# A minibinder against a DjlA N-terminal domain protein

The target was a co-chaperone DjlA N-terminal domain-containing protein from Chitinophagaceae, possibly a single domain of it: MMYNTYIDTADKAVCHLFLHCCFRDGNFSEAEIDSVSAKFVTLGLQKDLNFKDELVHYRSYKDTIADERQYIQDLISQINPTSELAVYSYCLELGLSDEALEFGEEELLKTIGTVLKIDATEQEIARKIFLQRQLVAANKFF

The starting design was a helical minibinder of 78 residues: SEAEEKLRRYLQFVLDLARRDGFNEKEIIVQIILFLASMEDLDKEFVLDIGKEFFKENGIEVSDEEIESLYEKFRELL

This is the structural model for those sequences.
Amino acid sequence: MMYNTYIDTADKAVCHLFLHCCFRDGNFSEAEIDSVSAKFVTLGLQKDLNFKDELVHYRSYKDTIADERQYIQDLISQINPTSELAVYSYCLELGLSDEALEFGEEELLKTIGTVLKIDATEQEIARKIFLQRQLVAANKFF
Amino acid sequence: SEAEEKLRRYLQFVLDLARRDGFNEKEIIVQIILFLASMEDLDKEFVLDIGKEFFKENGIEVSDEEIESLYEKFRELL
């Protein structure tokens, strides 16, 4: 498997999960790349990885992914998260917070939640927390 | 109780995420109380008691009166 030999650390697995969330069905326009790169930095992934190098690697195999559920399972196993809710919340942030990138993949988020073993209640909690953070950051309650 | 343990885990996650994002103490207080107010299936006295204990345990200074006032304000907005 093309991705299995390359993705050999938790940081790479997190990075590629996020790239998949953003670019699974998408074009790789300069604007989309720049927007996702900024989120990559906000989430602290730039410390040990080069975003552009990881994007090139993702591009090299994305069209060869035959079983998306298995792909996500393989990534999450490599991540071995201490907080499944945190991983889900980061994926949600990437999909919902950027109007320049349409996250039209509710089914992808559902698949990620299923693999993480997060039930519908916890998925709703994550959405609620994200939306509330947006309201607080916009100073709507001050 | 099981409901209390779940709520405390969610509150800890809210706090951890707010600190990651650099929220100041006022923003943290607002977000936690907003979250508590949005727990539509839980009793008001239950969530307020847990919220007040959570603020004290984490050294976040906010009066019981301000907590209750913000809770009611946010309930009207939701």

The site was mostly helical. Target L85, A86, S89, Y90 and E93 lay against the binder's helix 1. A stretch from target I125 to V136 faced helices 1 and 2, mixing hydrophobic side chains with K128, Q132 and R133. Target F141 and F142 met helix 2, and F141 also reached helix 4.

All structures and effects on binding described here were computed, and none was tested by experiment. Each mutant was made from the best design so far and compared with it. Changes always refer to binder residues.

## Helices 1 and 2 and the adjoining loop

M39->E was predicted to be harmful. In the loop after helix 2, the methionine had packed on target I125, whereas the glutamate formed a salt bridge with target K128. An exposed ion pair competes with water, and this one probably did not repay the lost hydrophobic contact. M39 stayed.

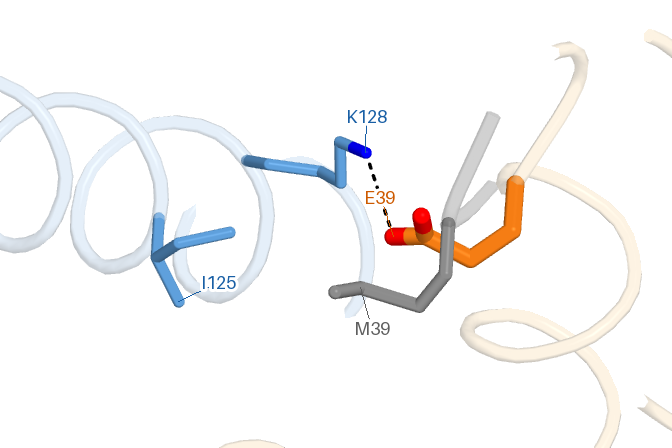
M39->E beside target I125 and K128, with the old side chain gray, the new one orange and target residues blue, as in all the close-ups. These views use one predicted model apiece and draw its polar contacts as dashes; the text counts only contacts that most of the models share.

With F13->S, the modelled interface deteriorated sharply. The phenylalanine on helix 1 had covered target L85, A86, S89 and I129, and the mutant could not be placed confidently on the target. Serine is small and polar, so it likely left this largely nonpolar patch unfilled. The change was dropped.

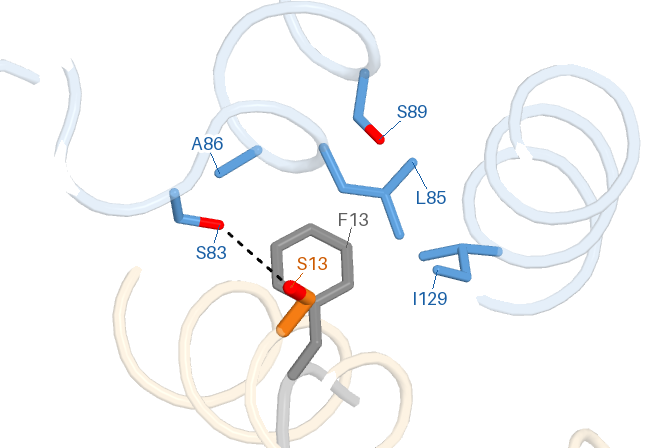
F13->S with target S83, L85, A86, S89 and I129.

L34->S underperformed by a wide margin in silico and was discarded. On helix 2, the leucine had rested against target Q132 and F141; with serine, no reliable binding pose emerged. Serine offers less nonpolar surface and favors a helix less than leucine does, and either property could have mattered.

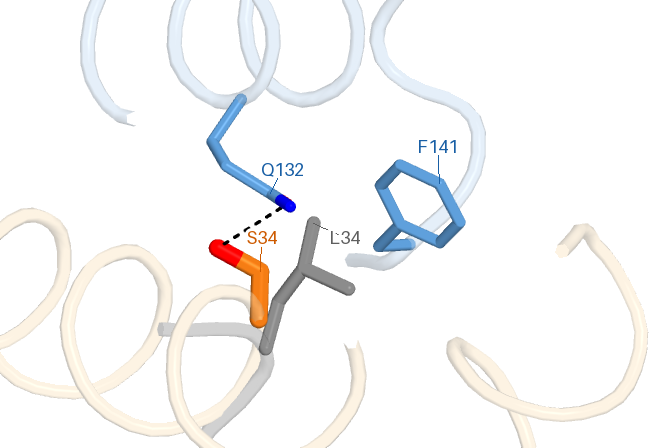
L34->S with target Q132 and F141.

The combination R20->K/L34->E/K73->Y was predicted to be very harmful and was not kept. R20 on helix 1 had packed on target Y90 and paired with target E93, while K73 on helix 4 had only grazed target F141. The mutant had no dependable pose. Replacing L34 with a charged residue was a plausible cause, given the serine result, but the three effects could not be separated.

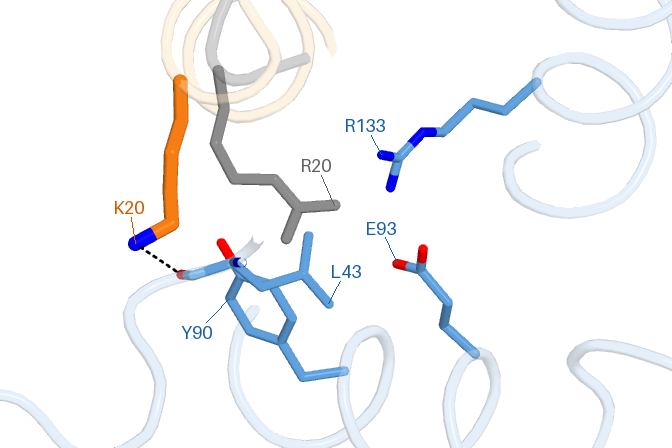
R20->K with target L43, Y90, E93 and R133.

## Around target I129

The modelled interface improved with V14->I/E27->Q/E68->D. On helix 1, I14 packed on target I129 as valine had, and on helix 2, Q27 kept the contact with target V136. Position 68, on helix 4, had no lasting target contact in either form. Binder D21 gained packing against target R133. Isoleucine added a little hydrophobic bulk and glutamine removed a charge beside a nonpolar residue, but no single change could be credited. All three were carried forward.

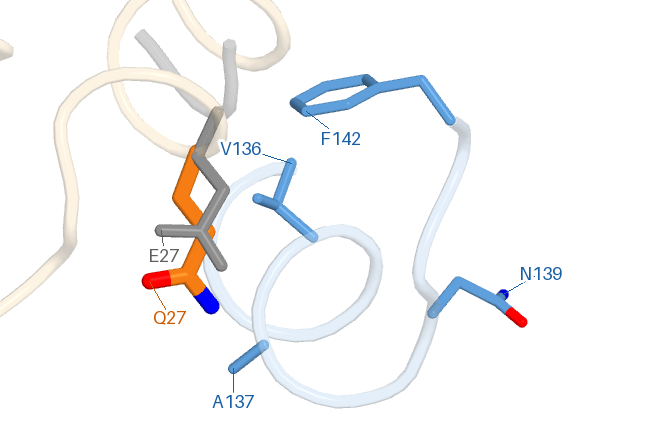
E27->Q with target V136, A137, N139 and F142.

F13->K/I14->F/L17->M fell far short of the new best design in silico and was set aside. These helix 1 positions had covered the target's L85 patch, I129 and Y90, and the mutant's placement was uncertain. A charge at position 13 or a bulky ring at position 14 might each have disrupted that packing.

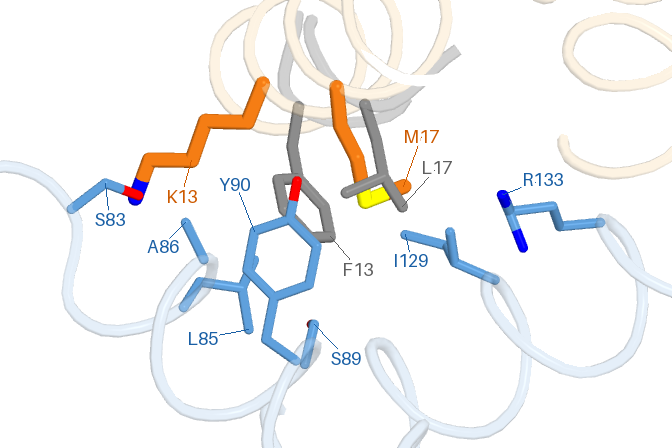
F13->K and L17->M, laid onto the earlier design's pose, with target S83, L85, A86, S89, Y90, I129 and R133.

For F35->W, the prediction was strongly harmful. Like phenylalanine, the tryptophan on helix 2 packed on target I125, K128 and I129, and it also reached target Q132. However, binder S38 lost its packing and backbone hydrogen bond with target K128, and a hydrogen bond to target Y90 passed from binder R20 to D21. The larger ring may have pushed its neighbors out of position, so touching more of the target did not mean fitting it better. F35 remained.

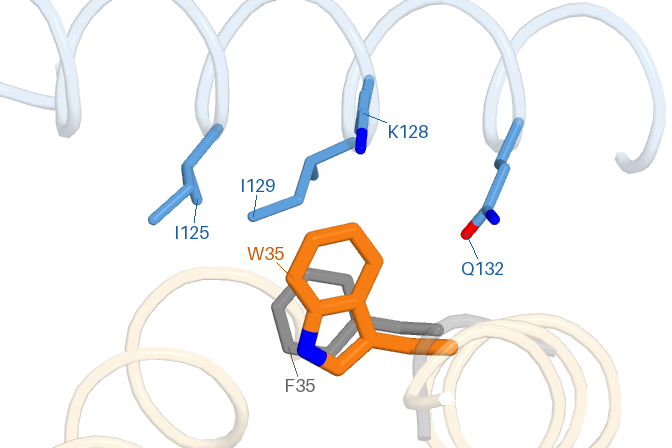
F35->W with target I125, K128, I129 and Q132.

F35->Y underperformed in silico too, though less severely, and was not adopted. Tyrosine kept target K128 and I129 but lost I125. Binder M39 also came away from target I125, and binder S38 again lost its packing and backbone bond with target K128. Even an added hydroxyl seemed hard to accommodate, suggesting a snug, nonpolar space.

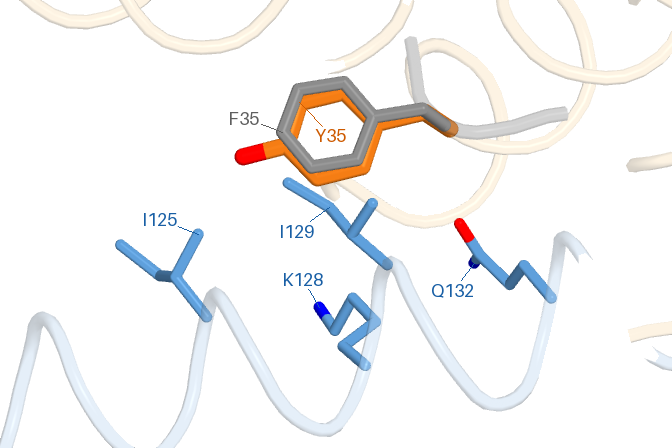
F35->Y with target I125, K128, I129 and Q132.

Q31->V was predicted to be helpful. The glutamine on helix 2 had hydrogen-bonded to the backbone of target I129 and packed on target R133 and V136. Valine gave up the bond, kept that packing and added target Q132, while binder D21 stopped packing on target R133. Long polar side chains have nonpolar stems, and a compact hydrophobic residue may have suited those of target Q132 and R133 better. V31 joined the best design so far.

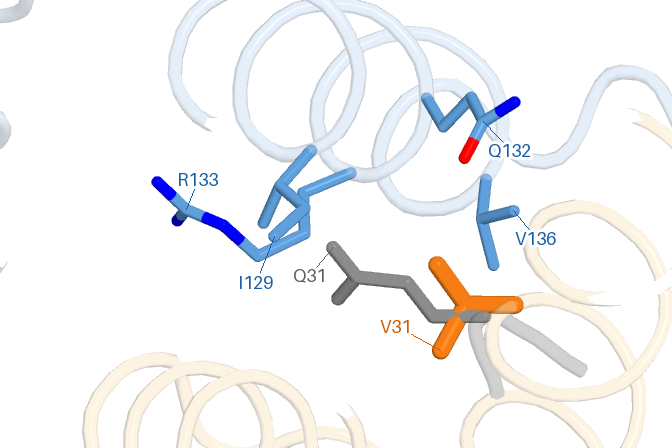
Q31->V with target I129, Q132, R133 and V136.

## The loops and the target's L85 and K128

M39->E, made again on this background, was predicted to be harmless, though no better, and was not kept. Here methionine only brushed target I125 and K128, and glutamate made no persistent contact. Binder R20 moved away from target E93 and R133, losing its salt bridge but also a like-charge pairing, and binder S38 lost its backbone bond to target K128. M39 probably had less packing to lose than before, a reminder that a change's effect can depend on its background.

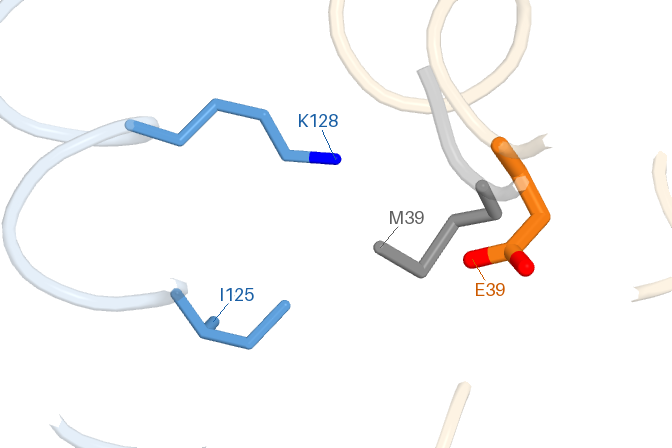
M39->E with target I125 and K128.

The modelled interface deteriorated greatly with Y10->F/F23->W/F74->M, so none of these was retained. On helix 1, F10 packed on target L85, E122, I125 and I129 but lacked tyrosine's hydrogen bond to E122. In the loop before helix 2, W23 kept target R133 and V136 but lost A137. On helix 4, M74 failed to keep the contact with target F141. Binder V31 and F35 also lost target Q132 and K128, respectively. With losses so widely spread, no one change could be blamed.

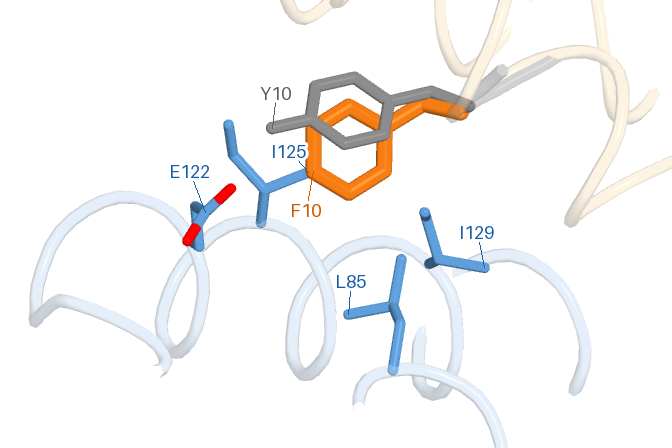
Y10->F with target L85, E122, I125 and I129.

F13->L outperformed the best design so far in silico and took its place. Leucine kept target L85 and A86 while giving up S89 and I129. Binder L17 gained packing on target Y90, although binder D21 came close to the similarly charged target E93. Taken with the serine result, this suggested that position 13 needed hydrophobic bulk but not a ring. The smaller leucine may have let helix 1 settle more comfortably.

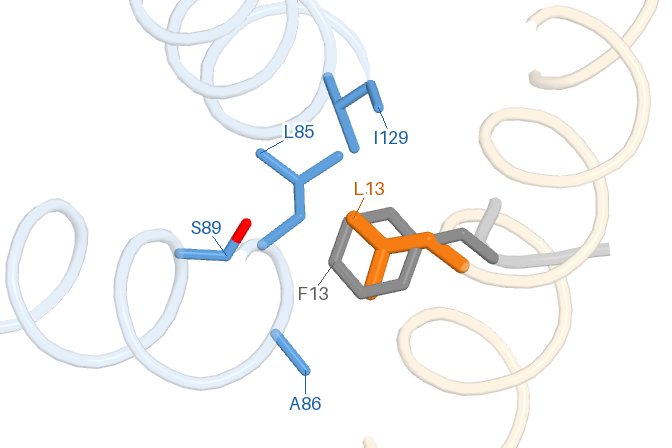
F13->L with target L85, A86, S89 and I129.

A large deterioration of the modelled interface followed S38->L. Near the end of helix 2, serine had packed on target K128 and hydrogen-bonded to target K128 and Q132, with a backbone bond to K128 as well. Leucine made only glancing contact with either. Binder Y10 also lost packing on target E122, and binder F35 on target K128. This spot appeared to suit a small polar side chain that allowed close approach, and S38 stayed.

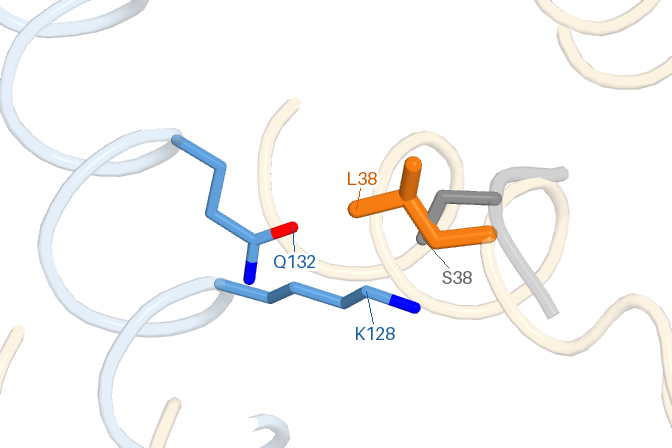
S38->L with target K128 and Q132.

K26->E was predicted to be harmless but brought no gain, so K26 was retained. At the start of helix 2, either side chain packed on target F142, and in the mutant binder F74 gained contact with target F141. Tolerance of a charge reversal suggested that this contact relied on the side chain's carbon stem.

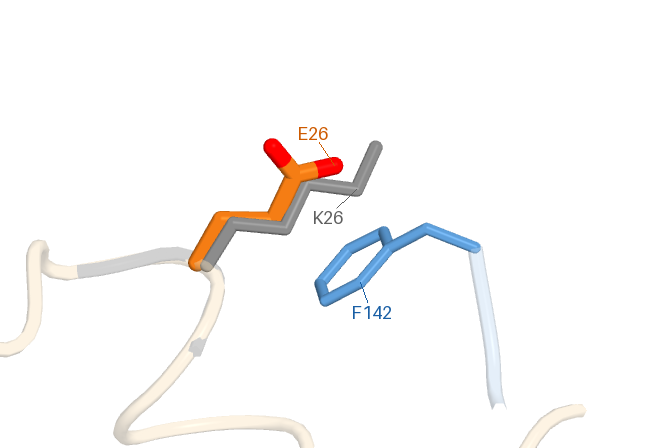
K26->E with target F142.

## Target Y90, R133 and the central face

R20->F underperformed in silico and was dropped. Arginine had packed on and hydrogen-bonded to target Y90 and formed a salt bridge with target E93, despite lying near the positive target R133. Phenylalanine packed on target K39, L43, Y90 and E93. Binder L17 gained target S89, and binder D21 paired with target K39. The wider packing apparently did not make up for arginine's polar bonds.

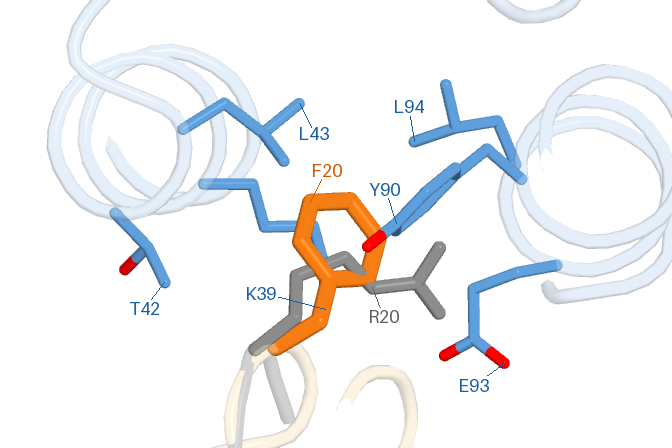
R20->F, with the old binder laid onto the new pose, beside target K39, T42, L43, Y90, E93 and L94.

L17->Y was predicted to do substantial harm and was not carried forward. Leucine had packed on target Y90 and R133. Tyrosine kept both, added target S89 and hydrogen-bonded to the backbone of target Y90, while binder Y10 lost packing on target E122. The contacts did not readily explain so large a drop, although the ring may have been too bulky here.

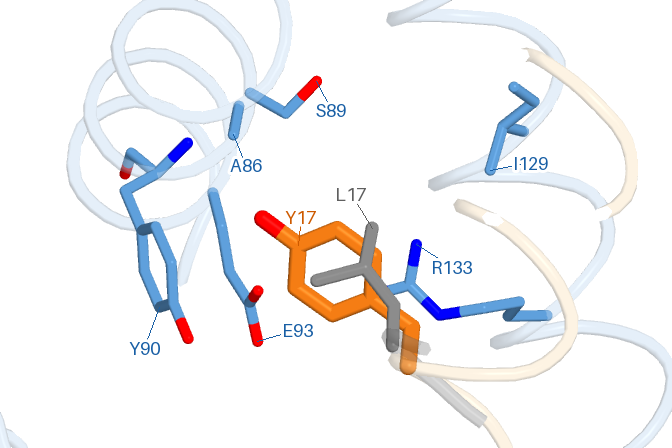
L17->Y with target A86, S89, Y90, E93, I129 and R133.

L13->A/D21->F/L34->F underperformed badly in silico and was rejected. No trustworthy pose was obtained. Alanine offered less to cover target L85 and A86, F21 could not keep aspartate's salt bridge with target R133, and F34 put a ring where leucine had met target Q132. Any of these could have contributed.

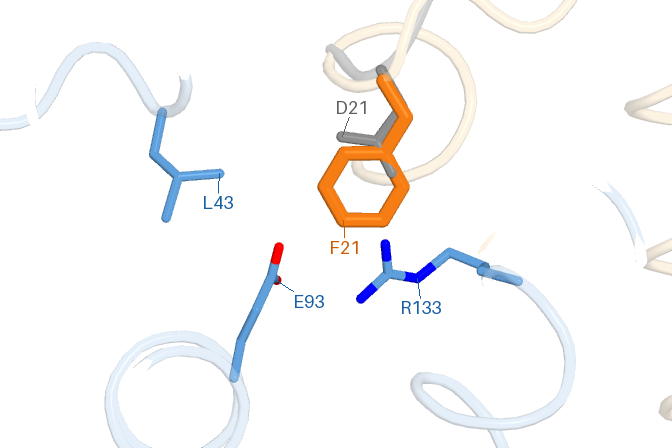
D21->F, laid onto the earlier design's pose, with target L43, E93 and R133.

With F35->D, the modelled interface deteriorated severely. Phenylalanine's packing on target I125, K128 and I129 gave way to a complex too uncertain to interpret. Aspartate might in principle have paired with the lysine, but a short, charged side chain was probably a poor match for the two isoleucines. F35 was kept.

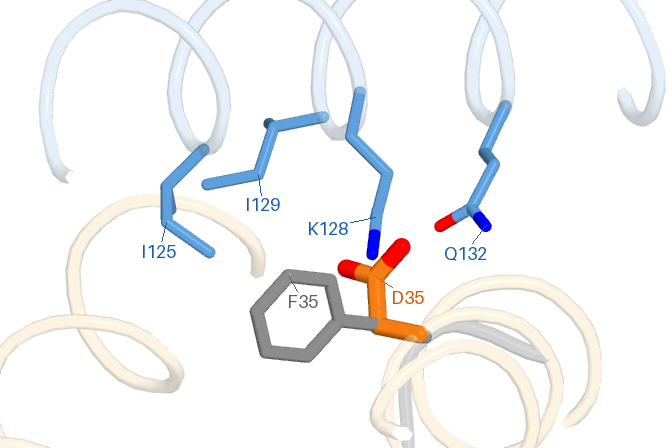
F35->D, laid onto the earlier design's pose, with target I125, K128, I129 and Q132.

R20->F/L34->V/K73->M was predicted to be highly harmful and was discarded. F20 packed on target T42, L43 and Y90 without arginine's polar bonds. V34 touched target Q132 and F141, and M73, like the lysine before it, had no stable contact. Binder F74 gained target F141, while binder V30 lost target V136. The drop exceeded that of R20->F alone, so the other changes, perhaps the shorter valine, likely added to the cost.

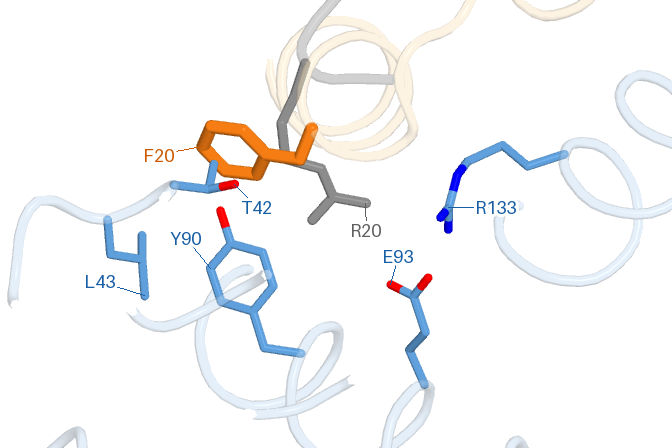
R20->F with target T42, L43, Y90, E93 and R133.

## What this target wants from a binder

The best design overall carried F13->L/V14->I/E27->Q/Q31->V/E68->D. It far outperformed the starting design in silico, and its interface was predicted with confidence.

Its sequence was: SEAEEKLRRYLQLILDLARRDGFNEKQIIVVIILFLASMEDLDKEFVLDIGKEFFKENGIEVSDEEIDSLYEKFRELL

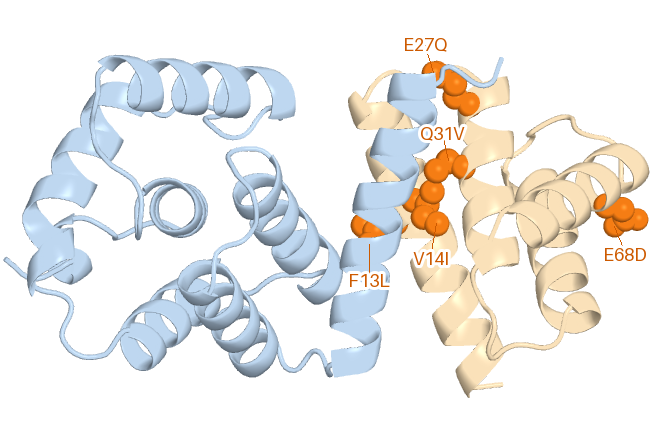
The whole final complex, with the target pale blue, the binder pale orange and side chains that differ from the start as orange spheres.

The predictions favored a closely fitted hydrophobic face on helices 1 and 2. They preferred binder L13 on target L85 and A86, L17 on target Y90 and R133, V31 on target Q132, R133 and V136, L34 on target Q132, and F35 on target I125, K128 and I129. Binder I14 and F23 extended this face, although neither was tested alone.

Around it, the models favored a small polar S38 bonding to target K128 and Q132, and a positive R20 bonding to target Y90 and E93. Binder Y10 and D21 also bonded to target E122 and R133, respectively, but their individual worth was not isolated. Position 26 accepted either charge, while glutamate at position 39 was at best neutral.

The predictions argued against small polar residues at positions 13 and 34, a negative charge or anything larger than phenylalanine at 35, and swapping in tyrosine at 17, phenylalanine at 20 or leucine at 38. Side chains of the appropriate size and polarity were favored over those that merely reached more of the target.